# Fitting an antibody to a DUF2294 domain

An arginine near the end of a helix reaches into the antibody's loops, where aspartates from both chains meet it. It belongs to the target, a DUF2294 domain-containing protein from Solirubrobacterales. All structures and binding outcomes here are computed, not measured.

Target sequence: MRSAISQAIVRIHAEYYGKGATQAKTYVWDNLVVTVLRDVLTVAERTLIEVDRADTVRDVRAKFQFSLEPTFRAAVERLTGRRVHSFMSQVDPGNGCGVEVFVLEPLAQGNDDDGPAAA

Starting antibody Fv: VH: QVQLQESGPGLVKPSETLSLTCTVSGGSDPNTYYSWGWIRQPPGKGLEWIGSIDHSGRTDYNPSLKSRVTISVDTSKNQFSLKMNSMTAADTAVYYCARVEYRRDLGNSDTELIPFAYWGQGTLVTVSS VL: QSALTQPPSVSGAPGQRVAISCTGSSANTGVLDEIHWYQQLPRTAPKLLIYGNSNRPSGVPDRFSGSQSGTSASLVITGLQPEDEADYFCQSDDLSRNVTVFGTGTKVTVL

Predicted structure:
Amino acid sequence: MRSAISQAIVRIHAEYYGKGATQAKTYVWDNLVVTVLRDVLTVAERTLIEVDRADTVRDVRAKFQFSLEPTFRAAVERLTGRRVHSFMSQVDPGNGCGVEVFVLEPLAQGNDDDGPAAA
Amino acid sequence: QVQLQESGPGLVKPSETLSLTCTVSGGSDPNTYYSWGWIRQPPGKGLEWIGSIDHSGRTDYNPSLKSRVTISVDTSKNQFSLKMNSMTAADTAVYYCARVEYRRDLGNSDTELIPFAYWGQGTLVTVSS
Amino acid sequence: QSALTQPPSVSGAPGQRVAISCTGSSANTGVLDEIHWYQQLPRTAPKLLIYGNSNRPSGVPDRFSGSQSGTSASLVITGLQPEDEADYFCQSDDLSRNVTVFGTGTKVTVL
């Protein structure tokens, strides 16, 4: 599951940005899914950082990640069989790292093995 | 010892609606949860995914069929159903239901996805003109 | 509707090795989602043979193996036996498009 989520997230990045990540790792803690990505920036984005426009990269990435949210949600929902309650995403342009965070809904009634609710 | 069984009419008239039901029988595992799919196979041809439904009622459909397909689940009867409107001769096929499994490993908080782990026997649906 | 291409047929004598390729249309991304394999004996339902590229379910002989590299996956049958004569389908969940896709199918003939 973790590996499949990492592969899906990298593939979505590659398809929509023209570049995926060189490393990805997914962590799962009950209803929390976190994928950490390395080397996510395109050549164009690196060029903007070199001319001191990292804030522009961060802003544009935020807008693109928002437009891609339905695609990320659907992938994680299909792979986990659980509904995504919340999606959060951020890029660190200085280090070329990204993070995708998914908070899942608890499993349906009769399945009480979800941990304490994140408050 | 899980069994899936398709039921419904074997003959449908052109333009009418196909209605199939899949009944799931056998034991369940408290650490496993499921989604269910409908797949069809025209005689002598390959497999085509129609759509899927999970335990929460979330559906996904093949885009080429989406406008005329509805999949639903009745958890009280351990059944899930396919409705397909506006049937034509091109829809003549064997229709399969199948189960996807999400097997939890509580020891390491991992879940293993087993795609279409169990299939029904299939039911031939002929659309006669 | 298939973005996964397989050879229409392969053949081998008993005891030989055969390989079935599964090639995705996602060649432009250089990454293929996980590939699963199903065996369909004549007039029967498909049976899960390999999942997650290389995992064998309980009861599947170890002469069946799967692998994936780039935009292509492969099912290998070693020690080919007469009962392996069947149709074989690959399958992927194209998660960037939220669809399930079956390959075009391969008939294995045992000579």

H: and L: mark the antibody's heavy and light chains, each numbered sequentially. Residues without a prefix belong to the target, and the arginine is R78. Each mutant is built on the best design so far and compared with it.

## 1. H:R58->D

Under H:R58->D, predicted affinity moves sharply downward. In CDR-H2, H:R58 lies against E77 and R83 and forms a salt bridge with E77. The mutant has no reliable pose. Aspartate might have suited the positive R83, but it probably repels E77, and the arginine stays.

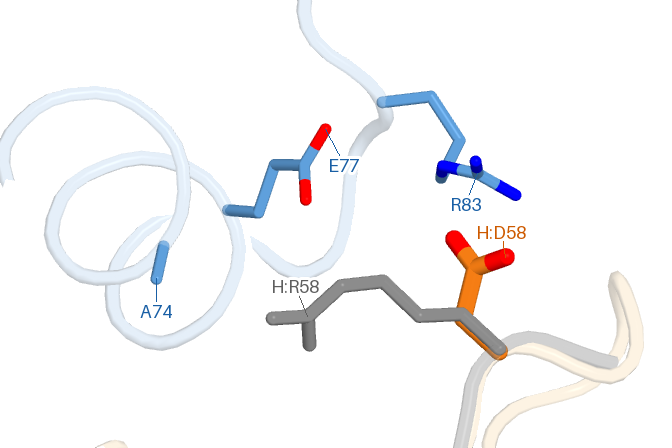
H:R58->D overlaid on the earlier pose near E77 and R83, with the old side chain gray, the new one orange and target residues blue. The close-ups each come from a single predicted structure, whose polar contacts are dashed; the text follows the consensus of the predictions, so the two can differ.

## 2. L:E34->Y

With L:E34->Y, the binder is predicted to hold the target about as firmly. The CDR-L1 glutamate rests on A4. Tyrosine keeps that contact and reaches along the helix to pack against and hydrogen-bond with Q7, while L:R97 gains a salt bridge to E15. Extra contacts need not bring an advantage, and the edit is set aside.

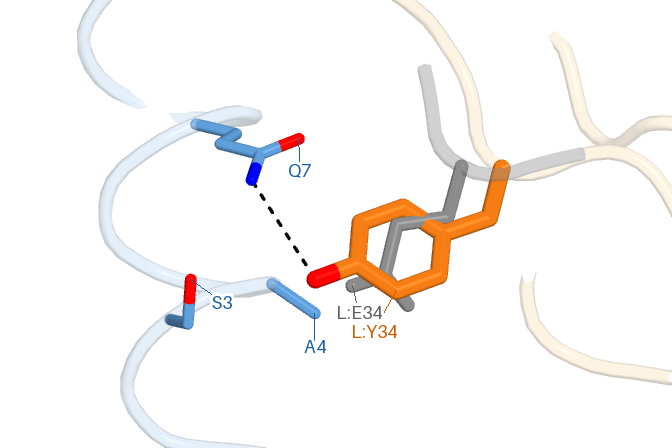
L:E34->Y beside S3, A4 and Q7.

## 3. H:D60->N and H:Y102->V

Carrying H:D60->N and H:Y102->V, the binder forms a far weaker predicted interaction than the starting design. H:D60 in CDR-H2 pairs with the charge of R78. H:Y102 in CDR-H3 hydrogen-bonds to the R78 backbone and covers L79, T80 and G81. No dependable pose emerges. Losing either the charge or the ring could be responsible, and both edits are dropped.

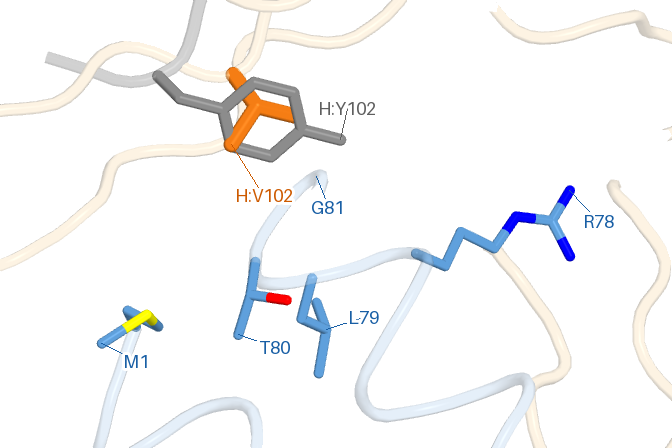
H:Y102->V with R78, L79, T80 and G81.

## 4. H:R104->F

Under H:R104->F, modelled affinity falls. This CDR-H3 arginine touches L107 and hydrogen-bonds to N111. Phenylalanine packs against R82 and L107 but cannot make that bond. The pose shifts, and H:Y33 loses its hold on T80 and G81. New contacts, including a salt bridge from H:D54 to R83, apparently do not compensate, so arginine remains.

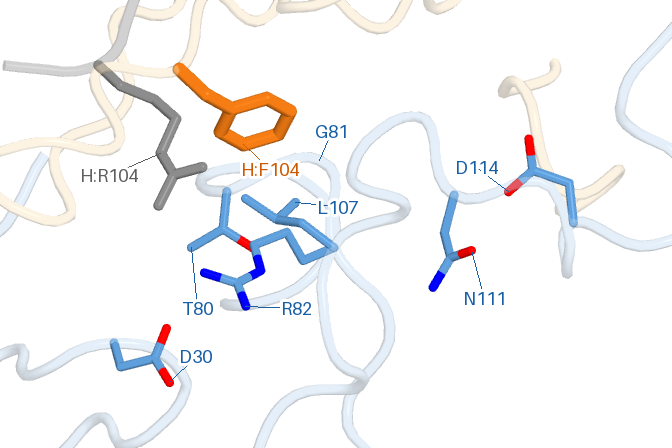
H:R104->F among R82, L107 and N111.

## 5. H:D110->W and L:L95->M

With H:D110->W and L:L95->M, the binder is expected to hold the target much less firmly. In CDR-H3, tryptophan trades a salt bridge with R2 for packing on M1 and V28. In CDR-L3, methionine touches the same residues as leucine: A8, A75, R78 and L79. Elsewhere, L:S96 loses its hydrogen bond to E15 and L:D33 its packing on R11. The cost cannot be assigned to one edit, and neither is kept.

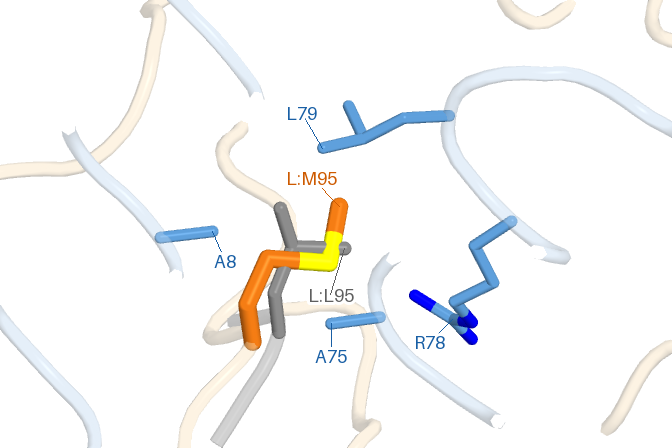
L:L95->M against A8, A75, R78 and L79.

## 6. L:D93->G

Carrying L:D93->G, the binder makes a weaker computed interaction than the best design so far. The CDR-L3 aspartate packs against R78 and forms a salt bridge with it, whereas glycine only grazes it. The bridge from H:D60 to R78 also disappears, suggesting that L:D93 helps position the arginine for both chains. Aspartate is retained.

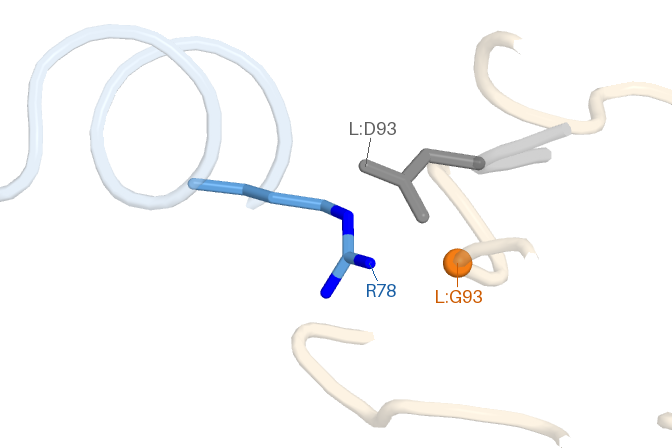
L:D93->G next to R78.

## 7. L:L32->I and L:L95->V

Under L:L32->I and L:L95->V, predicted affinity declines. L:L32 in CDR-L1 only brushes Q7, and isoleucine makes no lasting contact. Valine at L:95 still meets A8, A75 and L79 but no longer packs on R78, and L:N98 loses A74. Valine's shorter reach is a plausible cause, though the pairing leaves that unproven. Both leucines stay.

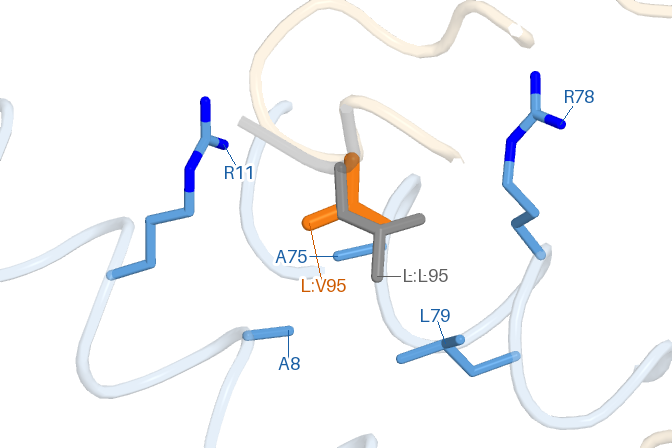
L:L95->V with A8, A75, R78 and L79.

## 8. L:V99->P

With L:V99->P, the modelled hold on the target is far looser, and no trustworthy pose is found. L:V99 has little contact with R78, so its own contacts do not explain the loss. Proline restricts the backbone and removes its NH group, which may distort CDR-L3 where L:N98 and L:T100 hydrogen-bond to R78. The edit is discarded.

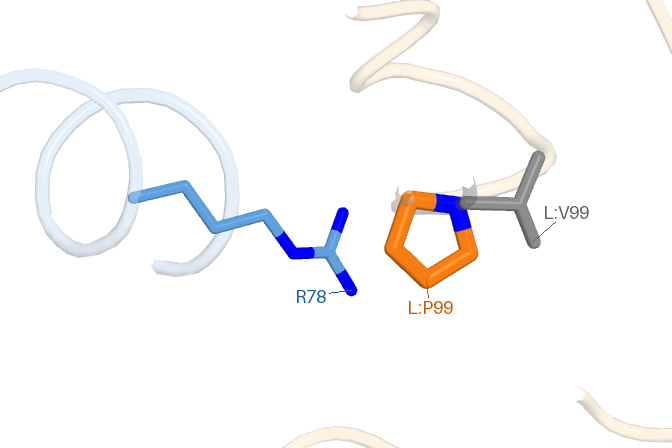
L:V99->P near R78.

## 9. H:D54->N and H:L113->R

Carrying H:D54->N and H:L113->R, the binder forms a stronger predicted interaction than the best design so far. In CDR-H3, arginine preserves leucine's packing on L79 and adds a hydrogen bond to the R78 backbone. This chemistry suits a helix end, where carbonyls are exposed to donors. In CDR-H2, H:54 touches the target only lightly before and after.

H:S56 gains a backbone hydrogen bond to R83 and L:V99 one to R78, while H:H55 loses its bond to G81. The edits share the credit, and both are carried forward.

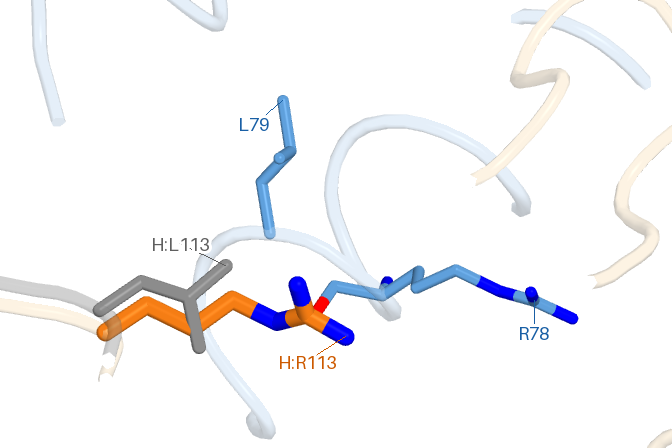
H:L113->R beside R78 and L79.

## 10. H:Y102->L

Under H:Y102->L, computed affinity drops steeply, and the mutant has no reliable pose. Tyrosine bonds to the R78 backbone and lies over T80 and G81. Leucine offers neither a hydroxyl nor a flat ring, and this lone edit suggests that greasy bulk is not enough here. Tyrosine stays.

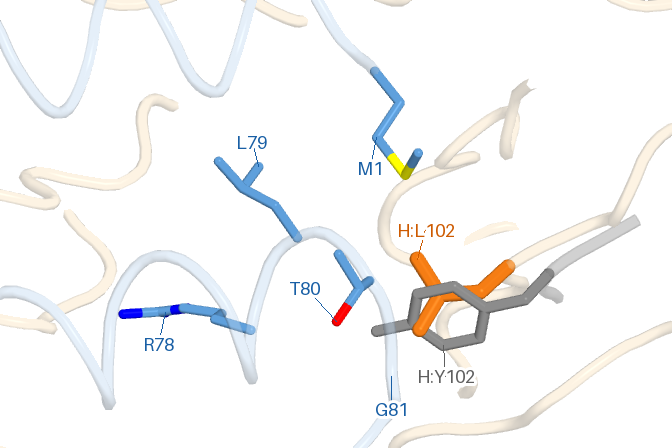
H:Y102->L with R78, L79, T80 and G81.

## 11. H:D110->N

With H:D110->N, the binder is predicted to hold the target about as firmly. In the best design so far, H:D110 only skims M1 and R2. Asparagine hydrogen-bonds to R2, and L:R97 gains a salt bridge to E15. A negative charge seems dispensable at this position, but the edit brings no clear gain and is not adopted.

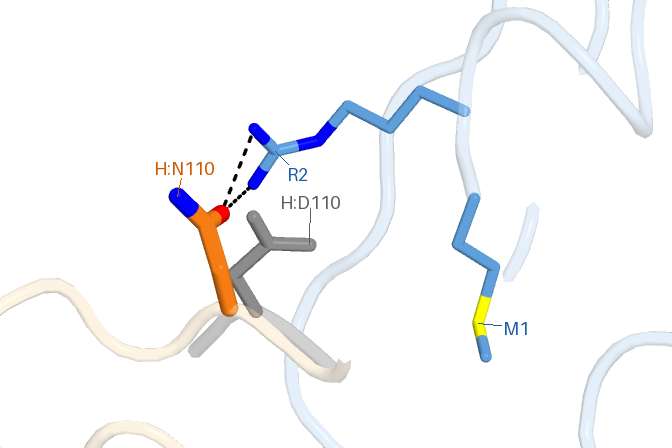
H:D110->N near M1 and R2.

## 12. H:R113->N and L:D93->E

Carrying H:R113->N and L:D93->E, the binder makes a weaker modelled interaction than the best design so far. Asparagine bonds to the backbone of L79 instead of R78 and gives up the packing on L79. Glutamate keeps the salt bridge to R78 but no longer packs against it. Each edit retains a polar contact while losing close fit, so either may be at fault. Neither is kept.

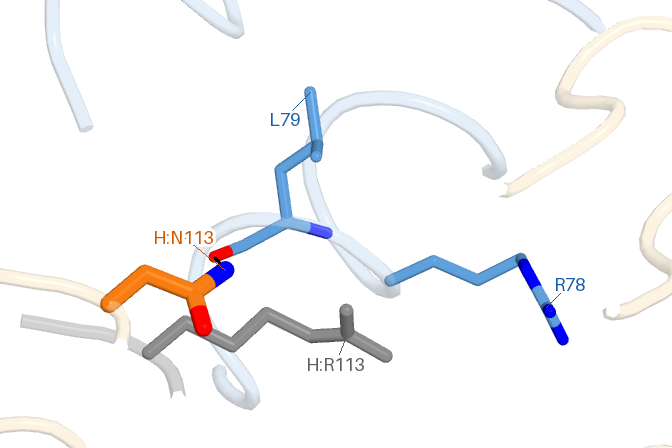
H:R113->N beside R78 and L79.

## 13. L:S96->I

Under L:S96->I, predicted affinity moves upward. The CDR-L3 serine hydrogen-bonds to E15. Isoleucine instead settles against R11, I12, E15 and Y16, a helix face whose charged residues also offer nonpolar carbon chains. Covering that surface probably outweighs the lost bond. Elsewhere, H:S109 gains a backbone hydrogen bond to R2 and L:V99 loses its bond to R78. This edit is carried forward.

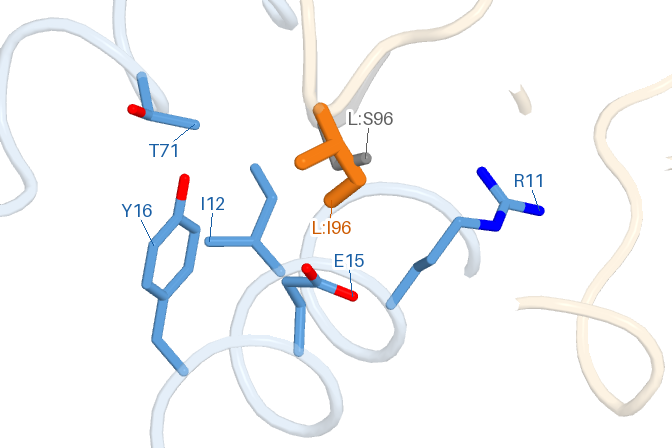
L:S96->I against R11, I12, E15 and Y16.

## 14. H:R58->K

With H:R58->K, the expected hold on the target is about the same. Lysine keeps the packing and salt bridge with E77, although contact with A74 goes and H:S56 stops packing on R83. Set beside the aspartate mutant, this suggests that a long, positive side chain matters more than arginine itself. With nothing gained, H:R58 remains.

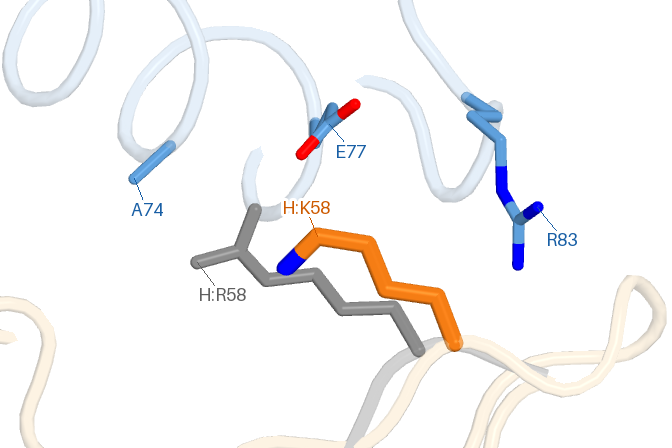
H:R58->K with A74, E77 and R83.

## 15. L:L95->G

Carrying L:L95->G, the binder forms a weaker predicted interaction than the best design so far. Leucine sits between helices, against A8, A75, R78 and L79, while glycine makes only glancing contacts. The pose shifts, and H:R113 loses its bond to the R78 backbone. Leucine appears to seat the antibody by filling this space, and it is retained.

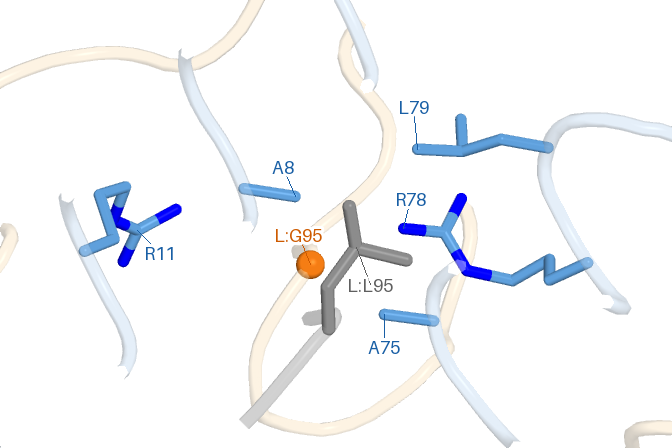
L:L95->G among A8, A75, R78 and L79.

## 16. H:S56->E and H:Y102->L

Under H:S56->E and H:Y102->L, modelled affinity falls a long way. H:S56 in CDR-H2 packs on R83 and bonds to it through its backbone, while H:Y102 covers M1, T80 and G81 and bonds to R78. No dependable pose results. H:Y102->L alone already had this effect, so little can be learned about the glutamate. Both edits are dropped.

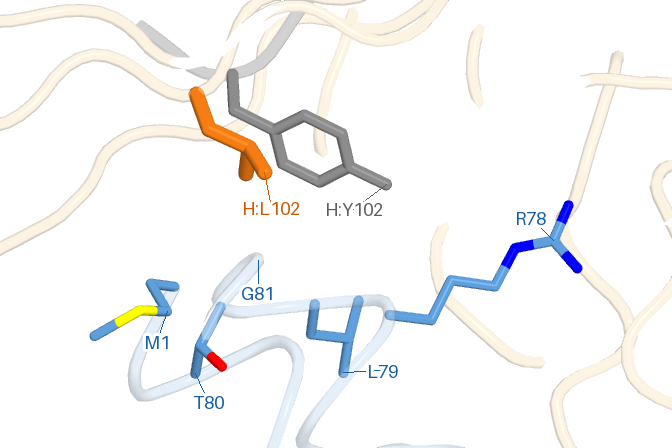
H:Y102->L with M1, R78, T80 and G81.

## 17. H:Y102->R and H:R113->Q

With H:Y102->R and H:R113->Q, the binder is predicted to hold the target much less firmly, again without a trustworthy pose. Both original CDR-H3 residues hydrogen-bond to the R78 backbone and pack around the helix end. The replacements can donate hydrogen bonds too, but presumably with a different fit. Their effects cannot be separated, and neither is kept.

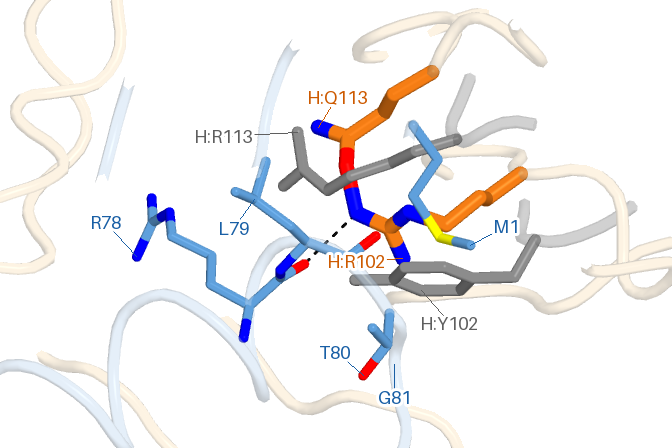
H:Y102->R and H:R113->Q around R78, L79, T80 and G81.

## What this target wants from a binder

The best design overall is mutant 13, which carries H:D54->N, H:L113->R and L:S96->I. It is predicted to bind far better than the starting antibody, with a confidently modelled interface.

Final sequence: VH: QVQLQESGPGLVKPSETLSLTCTVSGGSDPNTYYSWGWIRQPPGKGLEWIGSINHSGRTDYNPSLKSRVTISVDTSKNQFSLKMNSMTAADTAVYYCARVEYRRDLGNSDTERIPFAYWGQGTLVTVSS VL: QSALTQPPSVSGAPGQRVAISCTGSSANTGVLDEIHWYQQLPRTAPKLLIYGNSNRPSGVPDRFSGSQSGTSASLVITGLQPEDEADYFCQSDDLIRNVTVFGTGTKVTVL

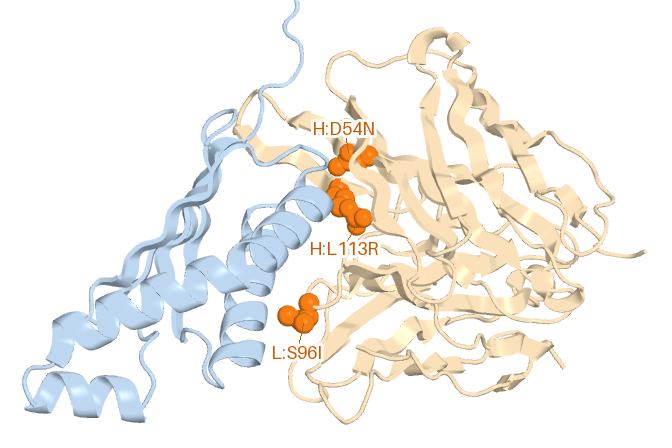
The final complex, with the target pale blue, the binder pale orange and side chains that differ from the start as orange spheres.

The predictions favor surrounding R78. Its charge is met by aspartates at H:60 and L:93, with further hydrogen bonds from L:N98 and L:T100. Its backbone accepts bonds from H:Y102 and H:R113, while H:Y33 covers the turn beyond it. Tyrosine is preferred at H:102, since every mutant lacking it loses a reliable pose. Arginine at H:113 is favored too, though its gain comes together with H:N54.

On the neighboring helical surface, the predictions favor hydrophobic side chains: leucine at L:95 and isoleucine at L:96. E77 calls for arginine or lysine at H:58, and H:104, which pairs with D30 in the final model, does better as arginine than as phenylalanine. There is more latitude at L:34, which tolerates tyrosine, and at H:110, which tolerates asparagine.

The changes to avoid, by these predictions, are a negative charge facing E77, loss of the ring at H:102, glycine at L:93 or L:95, and proline at L:99.